User: The target is an SMI1/KNR4 family protein from Bacteroidaceae.

Target sequence: MNKINSDIAYLIELLRNKGIIFTKGLSDKEILDIEETFRFTFPPDLKLFLQIALPISNGFVDWYSTKDVKSRLDWVFEGIAFDIRNNAFWHADWGEKPDSLAEQIHIAELFYNNCPKLIPIYSHRFLPASPCEMGNPVLSIYQTDIIYYGNDLLTYLCNEFGIRNYKSSFQREEPKHIEFWSDFL

Starting binder sequence: MREILREFRRKFIGIPDEFYEKFRAYVLSGGDADPRAKVEAQLAKHPEKREEFYALLERYEEMRR

Predicted complex (target, then binder):
Amino acid sequence: MNKINSDIAYLIELLRNKGIIFTKGLSDKEILDIEETFRFTFPPDLKLFLQIALPISNGFVDWYSTKDVKSRLDWVFEGIAFDIRNNAFWHADWGEKPDSLAEQIHIAELFYNNCPKLIPIYSHRFLPASPCEMGNPVLSIYQTDIIYYGNDLLTYLCNEFGIRNYKSSFQREEPKHIEFWSDFL
Amino acid sequence: MREILREFRRKFIGIPDEFYEKFRAYVLSGGDADPRAKVEAQLAKHPEKREEFYALLERYEEMRR
């Protein structure tokens, strides 16, 4: 077992000690089926985490439920659209804001569909799928109020579930820049 | 307004989203008594965060004046 595998496996044991329930990790086929259905590729750290053991406690994504995954994925753009409609949100990179609300939402959706996908992890926390590398930052999403909950997946899990004595050389001191999403931060 | 909500989320990582939703409702109401009572009910479930939360709440209420 290589270093990242053992570091994640140990973190999972610490999470079990916090009361998180895990079942059998996702198979390679299950990973590929999810990636095909929802059109993203799991970054290596999240893939490995879900394949070592699958968390099933309340708040975690039910990867066997298309409805649950779609609902969580939809949260992101629904939140942006809400702020466009109700809080006059307009992103600087979208060009001039048109007068029509329908046109505003359409433009926003076009840009949203071309930015890095956000993969749900737990509650309203998301990991960018791009770049497809370890160490992408975890974001907490509430409408256009977007903040870091961890510089990387391992640190995020420690922060969320109160693990204080975990160290891994794969934890980052600074968050990576993520196209589009870092502009909210 | 958004700054106080962001500060809450940063300070209370790991607290159930229901608590944030009650606090957000209180802030967006402009400080109404009914939403405030709901925030207090949620806070009772997290006594370890009382001091920090009341410091934040005091700042919000001063900022509103």

All structures and effects on binding discussed here are computed predictions, not laboratory measurements. What does the binder mutation Leu28Glu do in the first round?

Model: Predicted binding is stronger, so this becomes the parent sequence. Position 28, in the binder's second helix, makes no lasting target contact as leucine or glutamate. Elsewhere, binder Asp17 gains a hydrogen bond to target Tyr142, while binder Arg6 stops resting against target Ile147. These shifts do not clearly explain the gain.

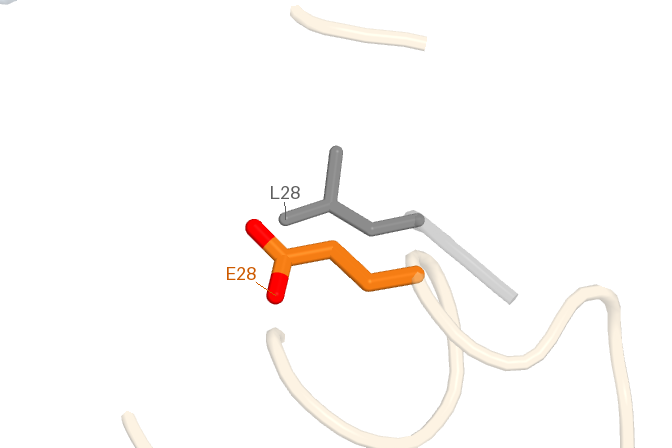
Leu28Glu, with the old side chain gray and the new one orange; target residues, blue in close-ups, are too distant to appear here. Only one of the repeated predictions is pictured each time, with dashes for its possible hydrogen bonds; the text counts only contacts that most of the models share.

User: What about Arg2Pro/Arg6Ala?

Model: Predicted binding is much weaker. In the parent sequence, these first-helix arginines form salt bridges, Arg2 with target Asp83 and Arg6 with target Asp145, and Arg2 also hydrogen-bonds to target Thr144. The variant cannot be placed reliably on the target. Losing both positive charges is a likely cause, and proline may also disturb the helix.

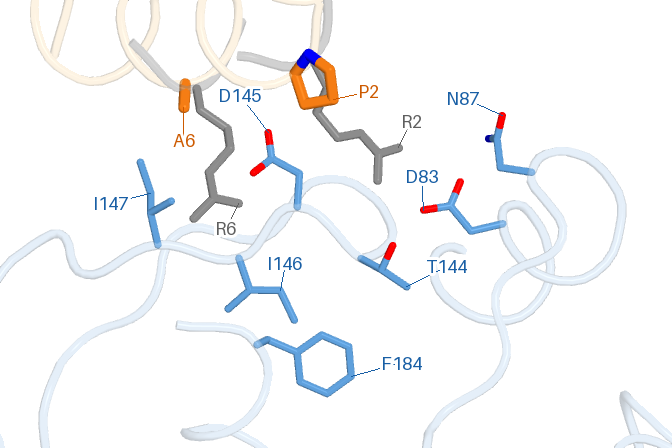
Arg2Pro/Arg6Ala overlaid on the earlier pose, near target Asp83, Thr144, Asp145 and Ile147.

User: How does Glu21Val fare?

Model: It weakens predicted binding. Glu21, in the binder's second helix, hydrogen-bonds to target Tyr142. Valine's side chain cannot do that and is less suited to a helix. Either could matter, though the variant's binding position is uncertain.

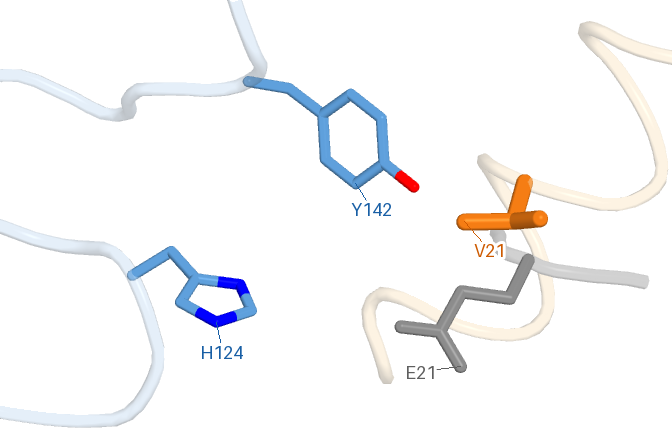
Glu21Val beside target His124 and Tyr142.

User: And Asp17Val, on the same helix?

Model: Binding is predicted to be weaker. Binder Asp17 forms a salt bridge with target Arg125 and hydrogen bonds with target Ser123 and Tyr142. No dependable arrangement emerges with valine, probably because a hydrocarbon side chain offers this polar patch neither charge nor hydrogen bonding.

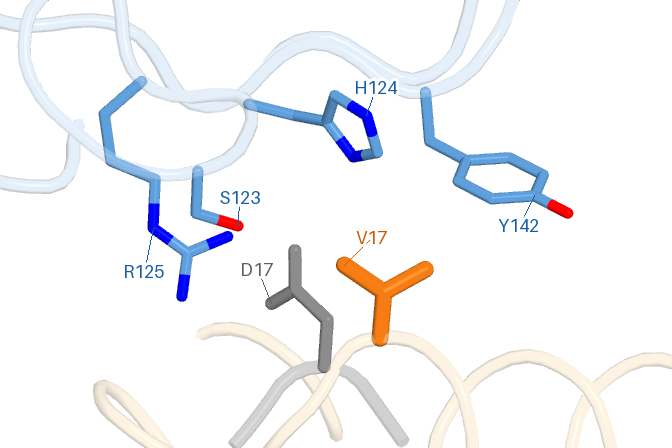
Asp17Val among target Ser123, His124, Arg125 and Tyr142.

User: What happens with Gly14Asp/Arg24Ser?

Model: The pair makes predicted binding far weaker. Gly14, in a binder loop, hydrogen-bonds through its backbone to target Glu160, while Arg24 in the second helix bonds to target Gln143. The new contacts are unresolved. Aspartate might repel the target's glutamate or strain the loop, and serine may be too short to replace arginine.

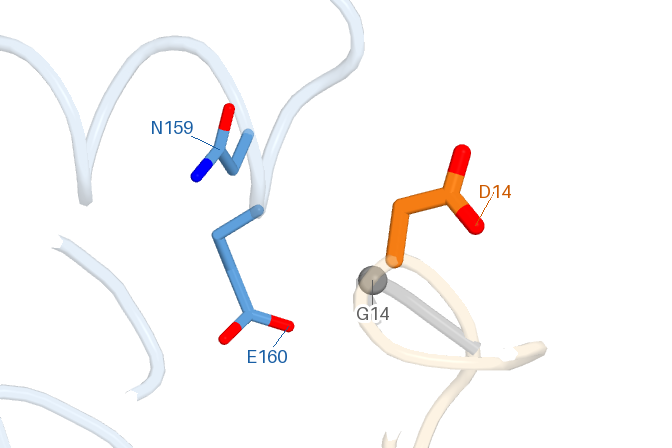
Gly14Asp near target Asn159 and Glu160.

User: What does Arg2Gln/Ile13Pro do?

Model: Modelled binding is much weaker, with no trustworthy placement. In the parent sequence, loop residue Ile13 lies against target Tyr149 and Asn159. Proline could reshape that loop, while glutamine lacks the charge for a salt bridge to target Asp83. Their effects cannot be separated.

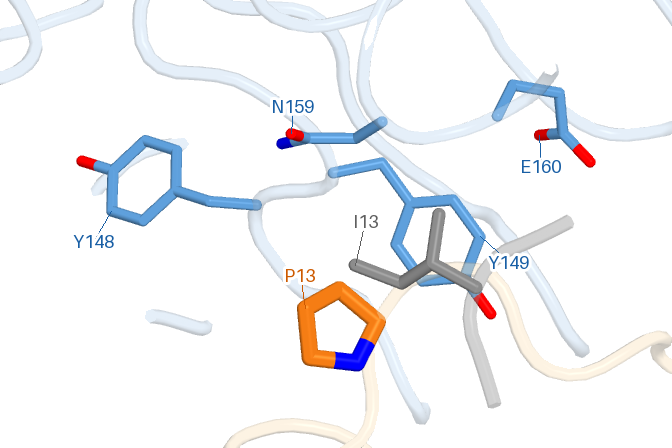
Ile13Pro beside target Tyr148, Tyr149, Asn159 and Glu160.

User: How about Ile13Val/Gly14Ala?

Model: Predicted binding is again far weaker, although both changes are chemically small. The binder's position becomes uncertain. Valine may cover less of target Tyr149, and alanine may resist a backbone shape that glycine allows, suggesting that this loop needs a precise fit.

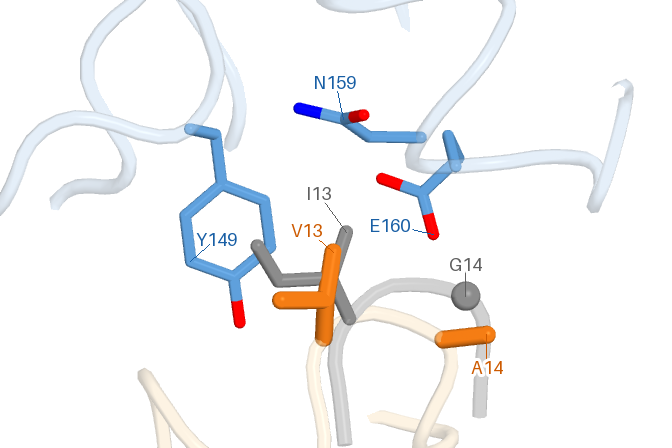
Ile13Val/Gly14Ala near target Tyr149, Asn159 and Glu160.

User: What comes of Arg6Leu/Arg24Leu?

Model: Much weaker binding is predicted, and the complex is poorly defined. Leucine suits helices, but it can replace neither binder Arg6's salt bridge to target Asp145 nor binder Arg24's hydrogen bond to target Gln143. Lost polar pairing is a plausible cause.

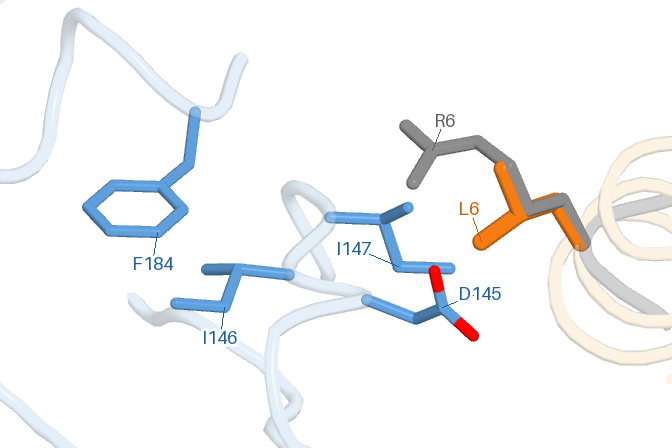
Arg6Leu beside target Asp145, Ile146, Ile147 and Phe184.

User: And Arg9Leu alone?

Model: This single mutation leaves predicted binding far weaker. From the binder's first helix, Arg9 forms a salt bridge with target Asp145 and hydrogen-bonds to the target's Ser140 side chain and Ser140 and Asp145 backbones. It also nestles against those residues and target Tyr142 and Ile147, while its own backbone bonds to target Tyr149. Leucine gives no reliable fit, probably because it lacks the long reach and charged, hydrogen-donating tip that tie these target strands to the binder.

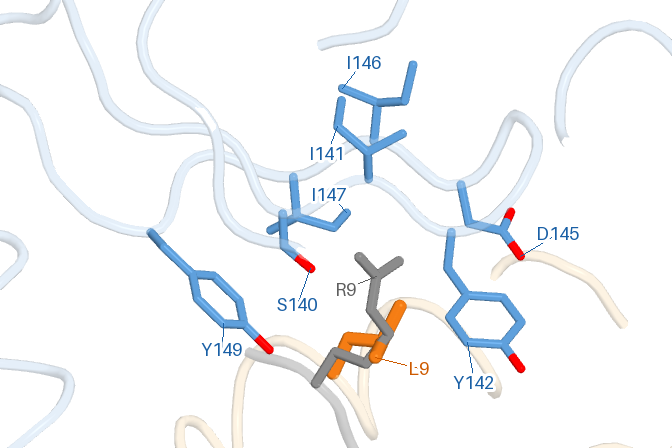
Arg9Leu among target Ser140, Tyr142, Asp145, Ile147 and Tyr149.

User: What is the result of Arg9Tyr/Arg24Val?

Model: Predicted binding is much weaker, and the docking is unsettled. Tyrosine has a hydroxyl but no positive charge for target Asp145, so it probably cannot rebuild the arginine's network. Valine also gives up the group that bonded to target Gln143.

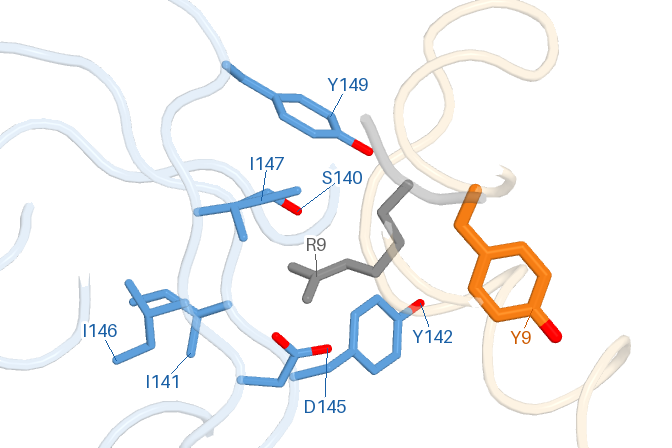
Arg9Tyr overlaid on the earlier pose, with target Ser140, Tyr142, Asp145 and Ile147.

User: How does Ile13Thr/Arg24Met compare with the parent sequence?

Model: Its predicted binding is far weaker, with contacts too uncertain to describe. Threonine is smaller and more polar than isoleucine, which may suit the ring of target Tyr149 poorly. Methionine cannot donate arginine's hydrogen bond to target Gln143. Either mutation could be responsible.

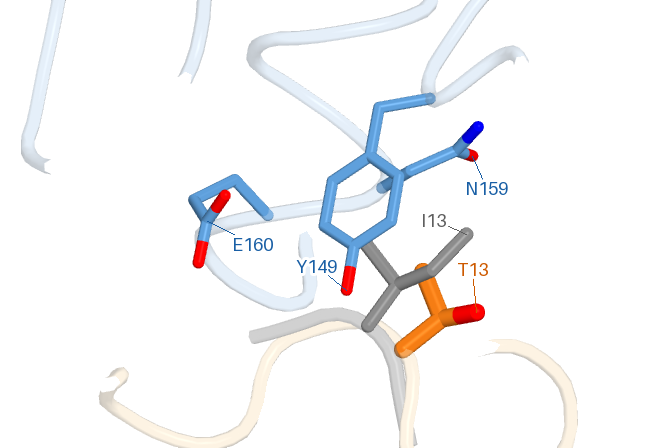
Ile13Thr near target Tyr149, Asn159 and Glu160.

User: What about Arg10Met?

Model: Predicted binding is much stronger, and Met10 joins Glu28 in the parent sequence. Both arginine and methionine at this first-helix position lie against target Ile147. Methionine plausibly keeps that nonpolar contact without bringing a charge next to it. Binder Arg6 also regains its contact with target Ile147, while binder Ile13 loses touch with target Asn159.

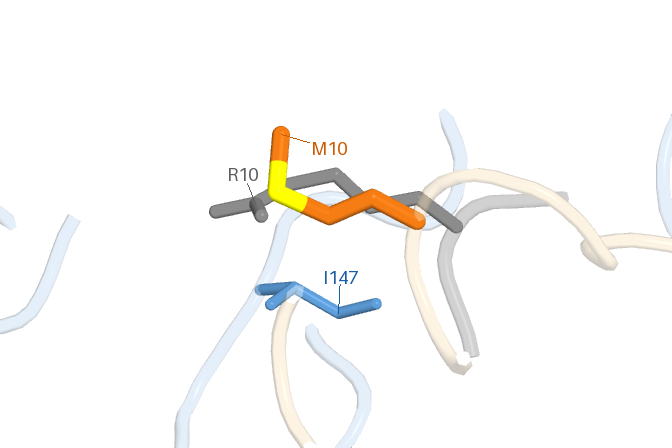
Arg10Met beside target Ile147.

User: What does Lys11Arg do next door?

Model: It makes predicted binding weaker, so the binder keeps Lys11. Neither side chain touches the target consistently and both are positive, so the contacts leave this result unexplained.

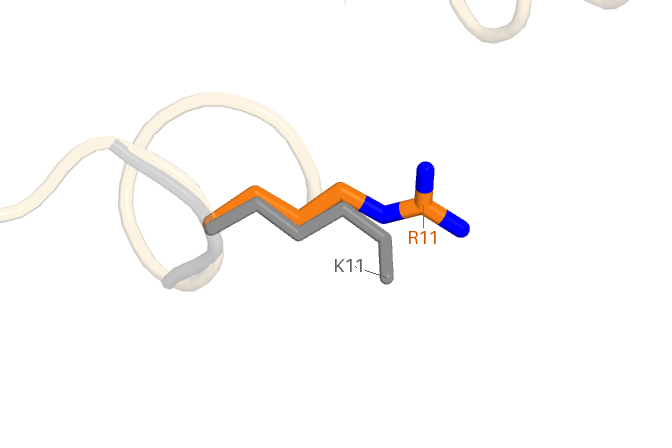
Lys11Arg, with no target residue close enough to be drawn.

User: How does the round with Arg9His/Arg24Lys go?

Model: Binding comes out far weaker in the prediction, with no well-defined complex. Histidine is shorter than arginine and mostly neutral, so it is unlikely to bridge target Ser140 and Asp145. Lysine keeps the charge at binder position 24 but may not preserve the bond to target Gln143.

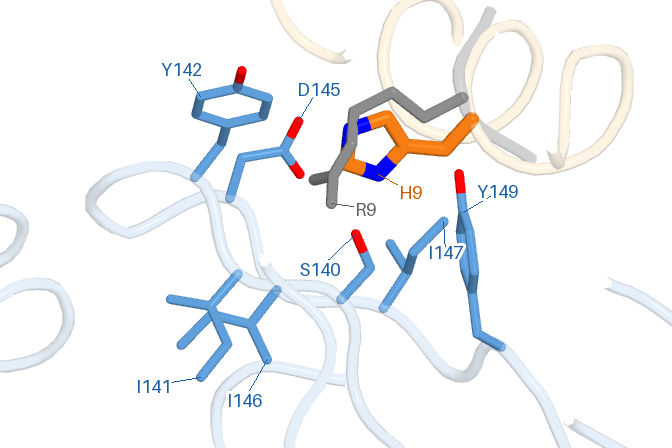
Arg9His among target Ser140, Tyr142, Asp145 and Ile147.

User: And Arg9Glu/Ile13Val?

Model: Predicted binding is much weaker, and the binder has no convincing placement. Glutamate would put a negative charge where arginine pairs with target Asp145, probably turning attraction into repulsion. Valine also shortens the side chain that meets target Tyr149.

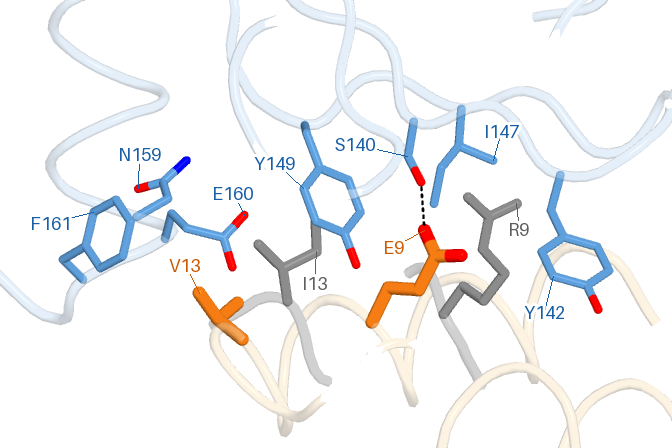
Arg9Glu/Ile13Val with target Ser140, Tyr142, Ile147, Tyr149 and Asn159.

User: What happens with Met10Ile/Arg59Glu?

Model: The pair gives stronger predicted binding, and both mutations enter the parent sequence. Isoleucine keeps methionine's nonpolar contact with target Ile147. Position 59, in the binder's fourth helix, has no persistent target contact before or after. A snugger fit or altered overall charge could help, but neither mutation can be credited alone.

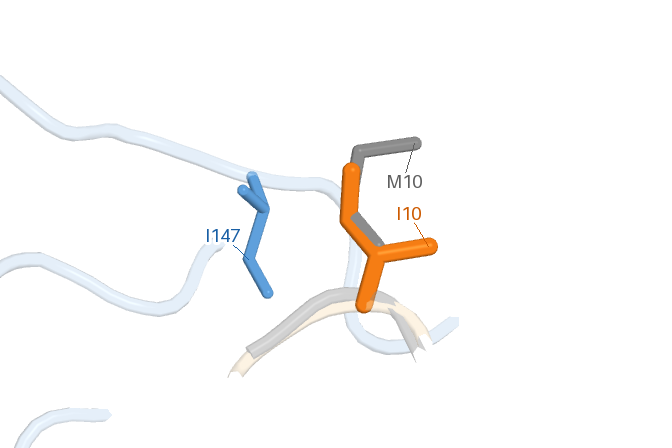
Met10Ile beside target Ile147.

User: What about Arg9Gln/Phe12Ile?

Model: Far weaker binding is predicted, with the binding geometry in doubt. Glutamine can hydrogen-bond but cannot form the salt bridge to target Asp145. Phe12, in the binder's first helix, only grazes target Tyr149. Losing Arg9 is the likelier cause, given Arg9Leu, though Phe12Ile may contribute.

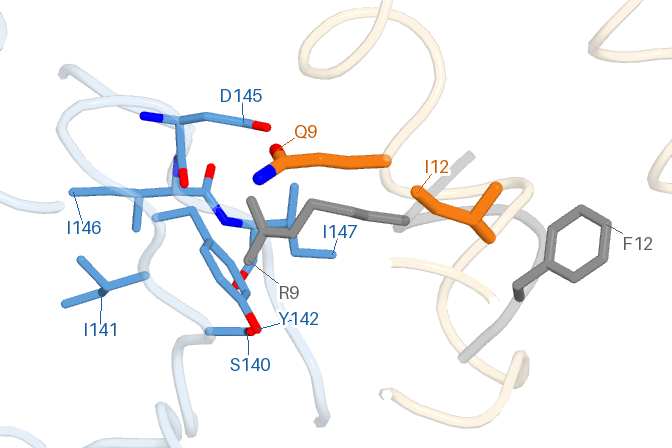
Arg9Gln/Phe12Ile overlaid on the earlier pose, with target Ser140, Tyr142, Asp145 and Ile147.

User: How does Ile15Val/Gln42Leu fare?

Model: Predicted binding is weaker, so the parent sequence stands. Binder loop residue Ile15 brushes target Tyr149, whereas valine makes no regular contact. Position 42, in the third helix, has none in either form. Binder Asp17 loses its hydrogen bond to target Tyr142 and sits near the similarly negative target Glu160, indirect changes that may explain the decline.

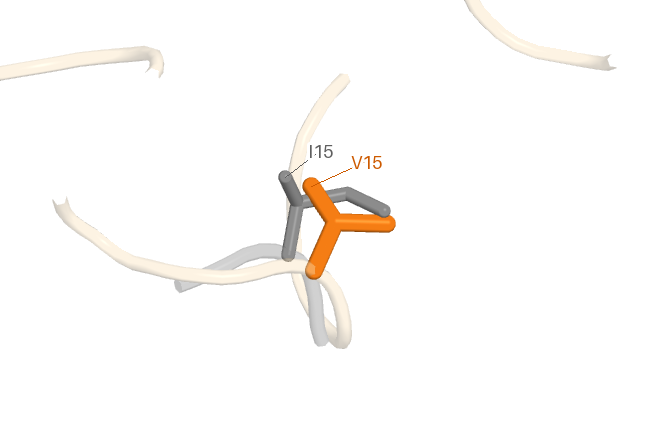
Ile15Val, with no target residue near enough to show.

User: Which design is best overall?

Model: The one carrying Arg10Ile/Leu28Glu/Arg59Glu. Its predicted binding is much stronger than the starting binder's, and its interface is modelled with confidence.

Final sequence: MREILREFRIKFIGIPDEFYEKFRAYVESGGDADPRAKVEAQLAKHPEKREEFYALLEEYEEMRR

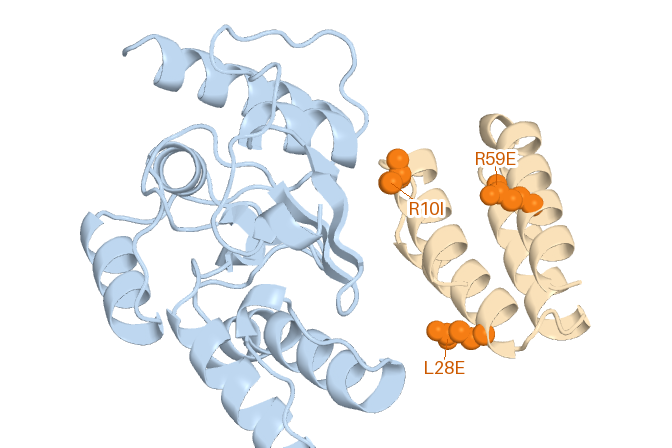
The final complex, with the target pale blue, the binder pale orange and side chains that differ from the start as orange spheres.

User: What does this target want from a binder?

Model: The predictions favor arginines on the binder's first helix facing the target's aspartates. The clearest case is Arg9, which engages target Ser140 and Asp145: every variant replacing it has much weaker predicted binding. Binder Arg2 and Arg6 pair with target Asp83 and Asp145, though neither is changed alone. At binder position 10, a nonpolar methionine or isoleucine is favored against target Ile147.

On the second helix, the predictions favor acidic Asp17 for target Ser123, Arg125 and Tyr142, and Glu21 for target Tyr142. Binder Tyr20 also leans on that tyrosine but is never varied. Paired mutations suggest keeping the binder's nonpolar Ile13 against target Tyr149, with flexible Gly14 beside it. They also argue for keeping binder Arg24, although it is not among the final design's main contacts.

The changes to avoid, by these predictions, are removing or reversing the interface charges, putting valine in place of the acidic residues at binder positions 17 and 21, and reshaping the loop after the first helix.